Editing a minibinder against a Roadblock/LAMTOR2 domain protein

The target is a Roadblock/LAMTOR2 domain-containing protein from Herpetosiphon.

Target sequence: MSDLEHLQSLVEDAFLEAPLMYANGFINGLGSTDAYTVLQTNGRAVAVVNMSLPVAKTLGQGLLAMIAAYEQQTGETVATLDQIHGR

Starting binder sequence: SEAFQSELQLKILQFWQAAREFGKTQSSEDLKKVDEARAILISFVEKRASKEKTEKLKELVKEISDNFKKGKPKKAFRAYMKLQMFAAHILR

In silico complex, binder last:
Amino acid sequence: MSDLEHLQSLVEDAFLEAPLMYANGFINGLGSTDAYTVLQTNGRAVAVVNMSLPVAKTLGQGLLAMIAAYEQQTGETVATLDQIHGR
Amino acid sequence: SEAFQSELQLKILQFWQAAREFGKTQSSEDLKKVDEARAILISFVEKRASKEKTEKLKELVKEISDNFKKGKPKKAFRAYMKLQMFAAHILR
């Protein structure tokens, strides 16, 4: 089994077993030794995810890279929430 | 719009959650919850999208629940991915 096939299986298993959430808002912060993200749906907190600082940094870089690739492939520009709300 | 996509995704999530729980238990009580979540999702789309798009949604939602009923969660997940691809274009 290739590393890609193994990763795809892990994603599949997560969608079948892990809690699922839709977020359209968030609050980020730093604790004493970690980072956290409060995920929000329509202004209501639905989860808090604590991460080590290296995990948080890597996740943030990965998400930006994914959106940049999507924009390049489609020719679209994805607005930030601030841009949508005129901030 | 962002508001439409947010509500659509929340309803798809609620349907998926109910369907995968039904896949685990196979109980009639959980099937009822699947039917309720399905109805809410379909009603939302019927009011906002074409009849053609609504019928396609019904097919994809049925494919998901049928595969959980058959004990085929991997096929249900593949159908879920098709539903997500369709949802991106549902108002076109």

All structures here are models, and every effect on binding is an estimate that no experiment has tested.

Problem: What does Q9K, in the binder's first helix, do to the starting design?

Solution: The edit is predicted to be neutral. Gln9 rests against the target's Tyr22, and lysine does the same, probably because either side chain can lay its methylene groups against the ring. The starting design remains the incumbent.

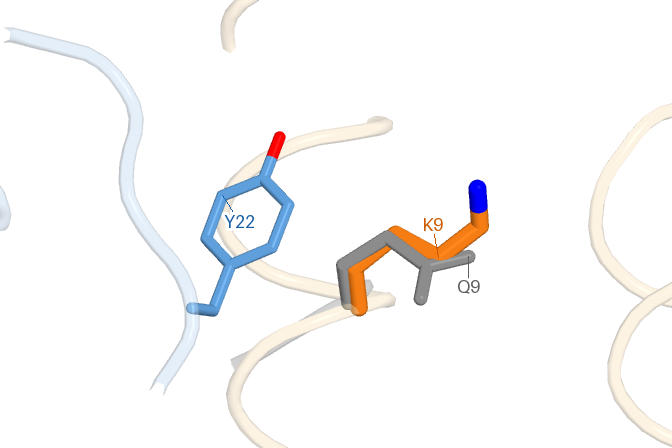
Q9K beside the target's Tyr22, with the old side chain in gray, the new one in orange and target residues in blue. Throughout, dashed lines are the polar contacts of just the one model drawn; the description keeps to bonds found in a majority of the models.

Problem: How does R20L, farther along that helix, compare with the incumbent?

Solution: Predicted affinity is lower. The binder's Arg20 hydrogen bonds to the backbone of target Phe15 and Ala18 and lies against target Leu16, Glu17 and Leu20. Leucine keeps only the Leu16 contact. The binder's Lys24 also loses its salt bridge to target Glu17, while the binder's Gln17 gains a hydrogen bond to the backbone of target Leu20. That gain apparently cannot cover the losses, and arginine stays.

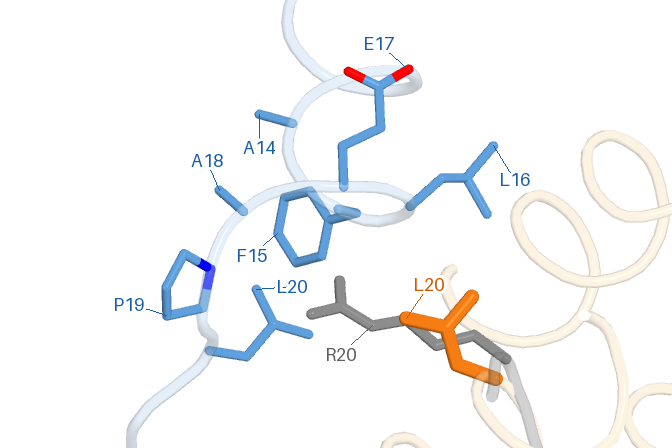
R20L with the target segment from Ala14 to Leu20.

Problem: What happens with tryptophan at the same position, R20W?

Solution: Computed binding goes down sharply, and the edit is dropped. The mutant cannot be placed reliably on the target, so there are no new contacts to read. A rigid indole may be unable to reach the backbone carbonyls that the flexible arginine engages.

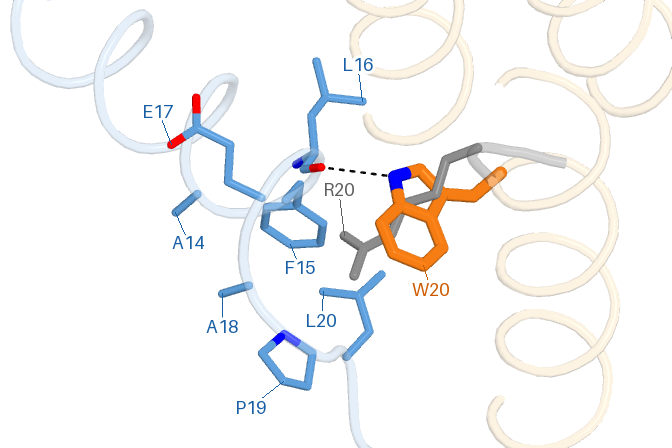
R20W shown with target residues Ala14 through Leu20.

Problem: How does the binder respond to S6Y, near the start of its first helix?

Solution: This mutant is a poorer predicted binder and is set aside. Ser6 both touches the target's Tyr22 and hydrogen bonds to it. Tyrosine lies against target Tyr22 and Thr41 but makes no such bond, suggesting that the polar link is worth more here than extra surface.

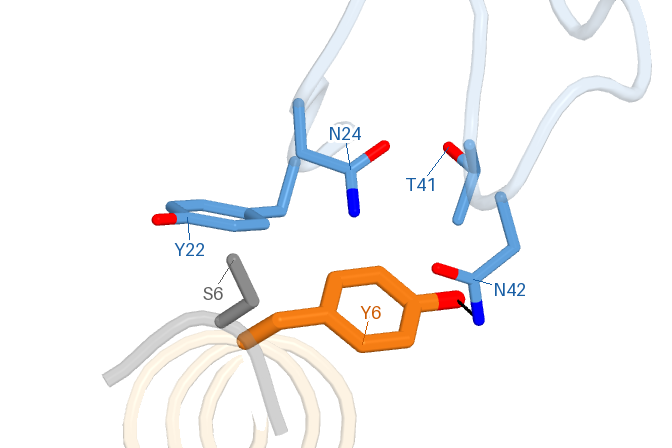
S6Y among the target's Tyr22, Asn24, Thr41 and Asn42.

Problem: What does glutamine do at binder position 20, in R20Q?

Solution: The edit is predicted to be strongly deleterious, and no dependable bound arrangement emerges. Glutamine can donate hydrogen bonds, but it is shorter than arginine and uncharged. Polarity alone seems insufficient to hold the target backbone at Phe15 and Ala18.

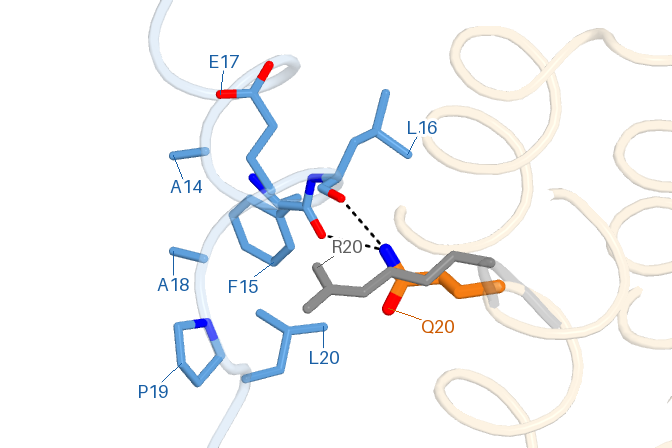
R20Q next to the target's Ala14 to Leu20 stretch.

Problem: And what of the charge reversal R20E?

Solution: Predicted affinity is much lower, and again the model settles on no trustworthy complex. A carboxylate cannot donate hydrogen bonds to backbone carbonyls, and it would sit near the target's Glu17, so repulsion plausibly adds to the loss of arginine's contacts. The incumbent keeps Arg20.

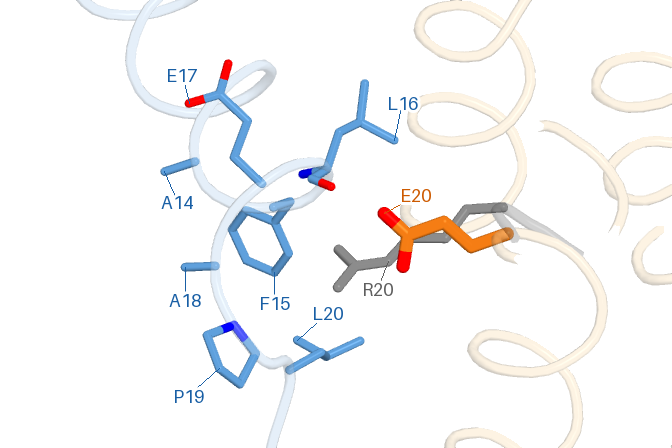
R20E with target residues Ala14 to Leu20, including Glu17.

Problem: How does Y80E, in the binder's fourth helix, affect the design?

Solution: Computed binding holds about level. Tyr80 leans on the target's Phe15, whereas glutamate finds no lasting partner. In the mutant, however, the binder's Met81 meets Phe15 and its Ser6 touches target Asn24. These new contacts may offset the missing ring. With no net gain, tyrosine is retained.

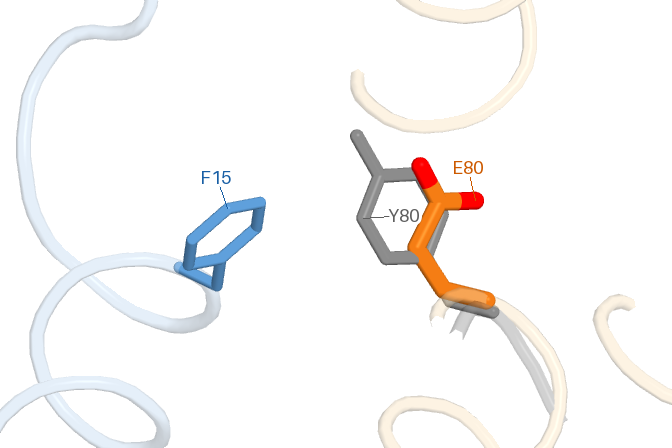
Y80E near the target's Phe15.

Problem: What comes of E7M, back in the first helix?

Solution: The mutant is neither a better nor a poorer predicted binder. Glu7 only grazes the target's Asn42, and methionine makes no consistent contact. A hydrophobic side chain seems to have nothing to cover here, and the incumbent stands.

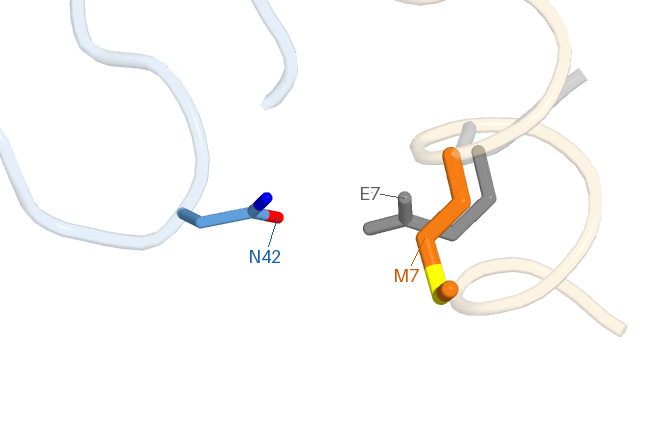
E7M beside the target's Asn42.

Problem: What is the effect of K74I, early in the fourth helix?

Solution: Predicted affinity is essentially unchanged, so the edit is not kept. Lys74 sits against the target's Glu12 without forming a salt bridge, and isoleucine preserves that contact. The lysine therefore appears to contribute through its carbon chain more than its charge.

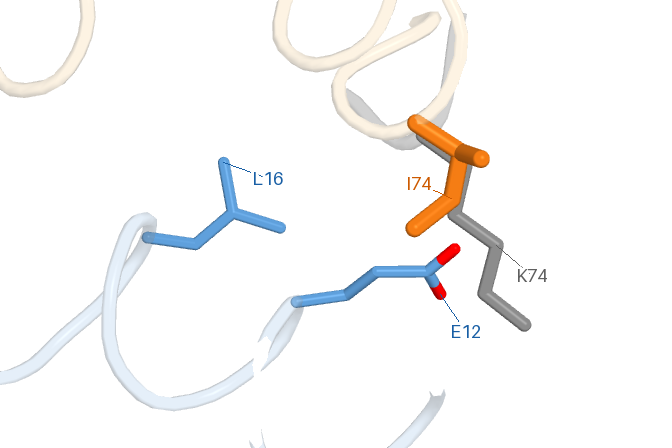
K74I with the target's Glu12 and Leu16.

Problem: How does histidine fare at binder position 20, in R20H?

Solution: It is predicted to diminish binding severely, leaving the binder's placement uncertain. Histidine is short and mostly uncharged at neutral pH, so it probably cannot reproduce arginine's several hydrogen bonds to the target backbone. The starting design is still the incumbent.

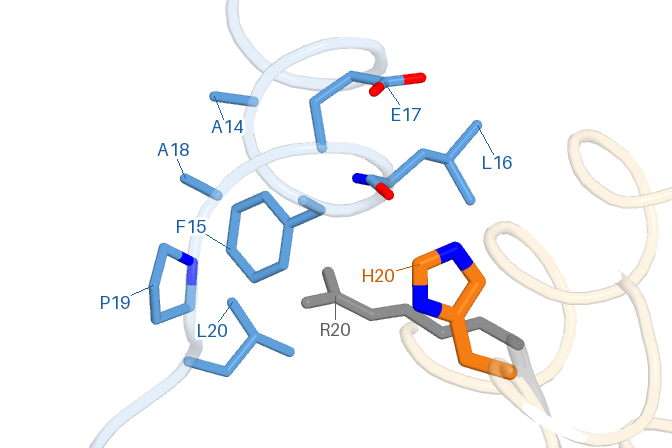
R20H alongside target residues Ala14 to Leu20.

Problem: What does L13H, in the middle of the first helix, do?

Solution: Computed binding goes up. Histidine lies against the same target residues as leucine did: Leu20, Met21 and Tyr22. The new interaction is two helical turns away, where the backbone of the binder's Ser6 gains a hydrogen bond to target Tyr22. The flat ring may let the helix seat differently on this loop, though the contacts at position 13 do not themselves explain the gain. The L13H mutant becomes the incumbent.

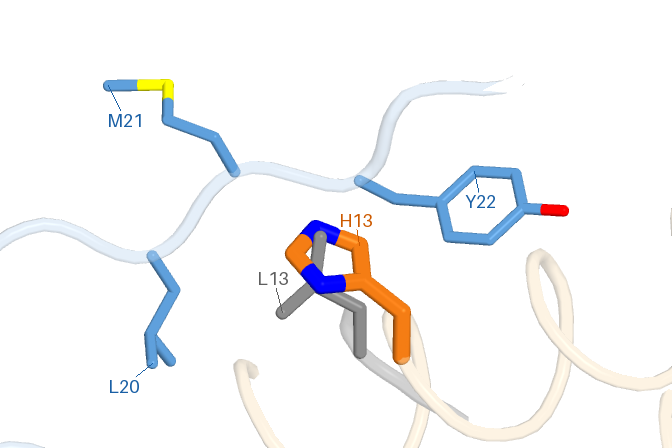
L13H against the target's Leu20, Met21 and Tyr22.

Problem: With His13 in place, what follows from K74R?

Solution: This edit is predicted to be neutral. Arginine keeps lysine's contact with the target's Glu12 and adds salt bridges to target Glu12 and Asp13. Ion pairs at a protein surface compete with water and restrict flexible side chains, which may be why these bring no net benefit. Lys74 stays.

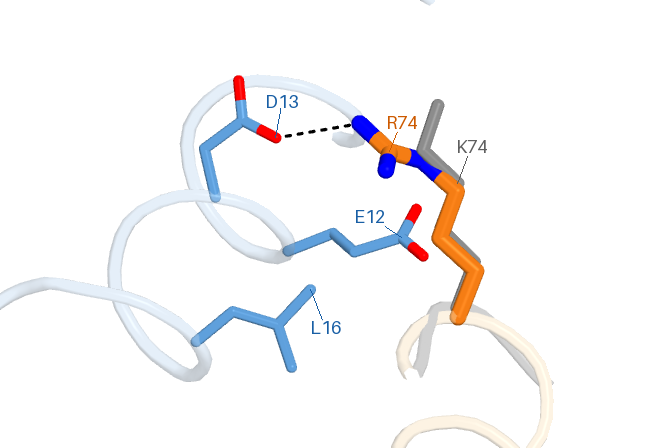
K74R with the target's Glu12, Asp13 and Leu16.

Problem: How does M81R, in the fourth helix, compare with the incumbent?

Solution: Computed binding stays about where it was. Neither the incumbent's Met81 nor the arginine is in sustained contact with the target, so the added charge presumably has nothing to act on. The edit is left out.

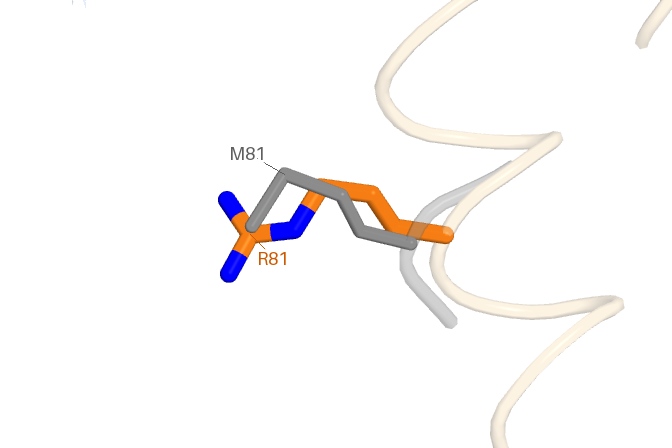
M81R, with no target residue close enough to be drawn.

Problem: What happens when binder position 6 becomes aspartate, in S6D?

Solution: The mutant is a better predicted binder. In the incumbent, Ser6 hydrogen bonds to the target's Tyr22 and Asn24, and its backbone also bonds to Tyr22. Aspartate preserves all of this and adds close packing against both residues. Together with S6Y, this suggests that the site favors a compact polar group that fills the space while keeping the hydrogen bonds. L13H/S6D is now the incumbent.

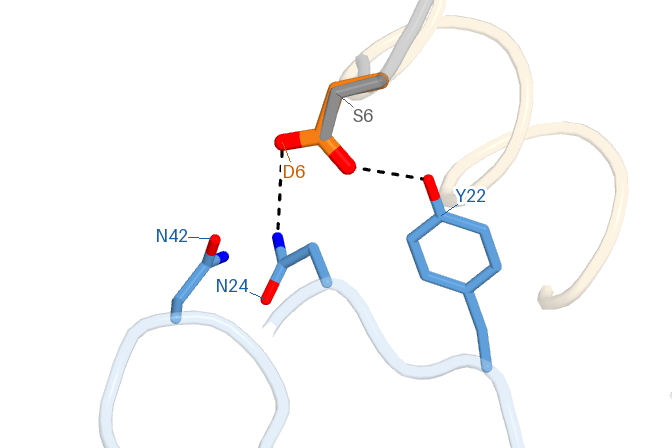
S6D among the target's Tyr22, Asn24 and Asn42.

Problem: What does A3E, near the binder's N-terminus, do to this design?

Solution: Predicted affinity hardly moves. Neither alanine nor glutamate holds a contact with the target, so position 3 appears to lie outside the interface. Ala3 is retained.

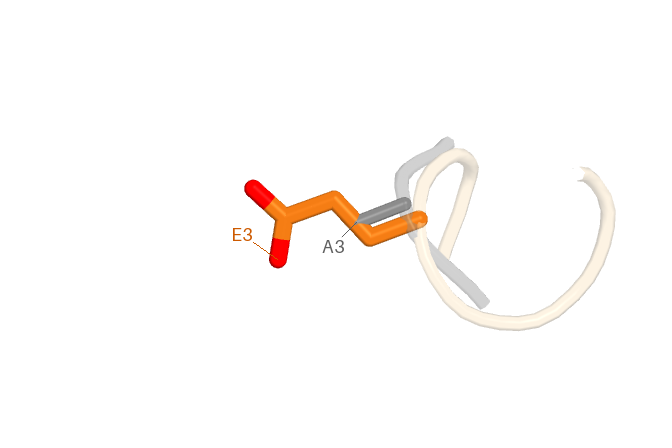
A3E, with no target residue near enough to show.

Problem: How does the incumbent take isoleucine at position 20, R20I?

Solution: The edit is predicted to be highly deleterious. The incumbent's Arg20 hydrogen bonds to the backbone of target Phe15, Leu16 and Ala18, while isoleucine merely brushes target Phe15, Leu16 and Leu20. The damage spreads to the binder's Trp16, which loses its hydrogen bond to the Phe15 backbone and its packing against target Phe15 and Leu20. Arginine seems to secure its neighbor as well as itself, and it stays.

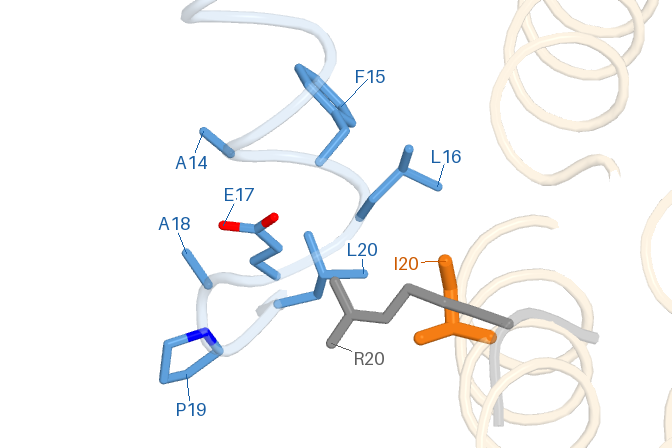
R20I with the target segment from Ala14 to Leu20.

Problem: What is the effect of K47A, in the binder's second helix?

Solution: Computed binding shows no real change. Neither lysine nor alanine engages the target in any stable way, so trimming this side chain likely leaves the interface alone. The incumbent is unchanged.

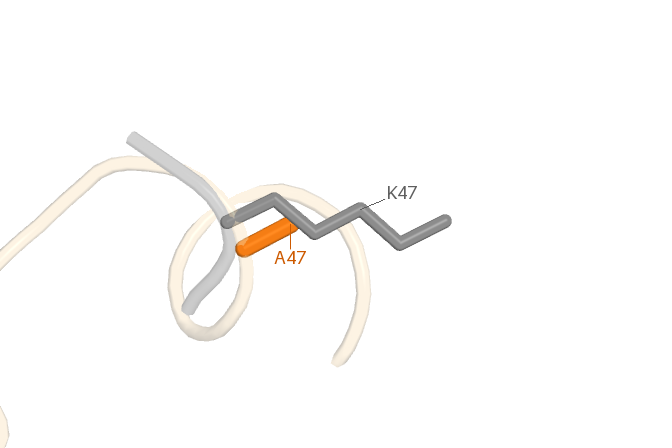
K47A, with no target residue within drawing range.

The best design overall is S6D/L13H. Its predicted binding is far better than that of the starting design, and its interface is modeled with confidence.

Final binder sequence: SEAFQDELQLKIHQFWQAAREFGKTQSSEDLKKVDEARAILISFVEKRASKEKTEKLKELVKEISDNFKKGKPKKAFRAYMKLQMFAAHILR

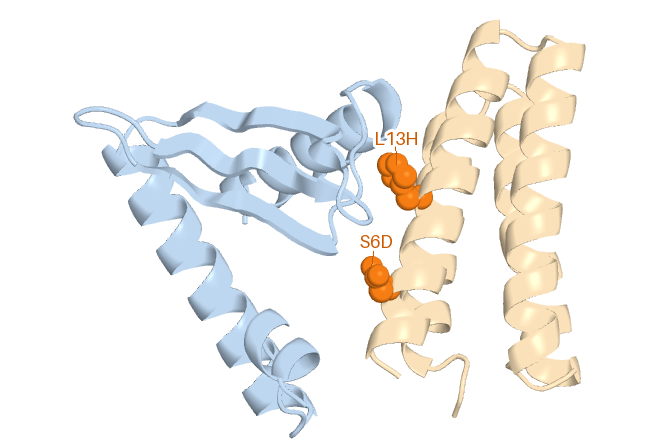
The final complex, with the target in pale blue, the binder in pale orange and the side chains that differ from the start as orange spheres.

The predictions favor a binder whose first helix follows the target from Phe15 to Asn24. Above all, they favor arginine at binder position 20, where a long, positive side chain can donate hydrogen bonds to the backbone of target Phe15, Leu16 and Ala18. Leucine lowers predicted binding, and tryptophan, glutamine, glutamate, histidine and isoleucine lower it greatly. Around that arginine, the binder's Trp16 covers target Phe15, Leu16 and Leu20, and its Lys24 pairs with target Glu17, though neither is tested by an edit of its own.

Around the target's Tyr22, the models prefer histidine to leucine at binder position 13 and a small hydrogen-bonding residue at position 6. Aspartate is the best tried there, and bulky tyrosine is one to avoid. Position 9 accepts either glutamine or lysine.

The binder's Phe68, Pro73 and Phe77, also left unedited, supply nonpolar surface for target Glu12, Phe15 and Leu16. Nearby positions 74 and 80 tolerate the edits tried, and even new salt bridges from position 74 bring no predicted gain. Nor do the edits at positions 3, 7, 47 and 81, which have little or no contact with the target. The predictions favor preserving the arginine anchor and refining the polar fit around Tyr22 and Asn24.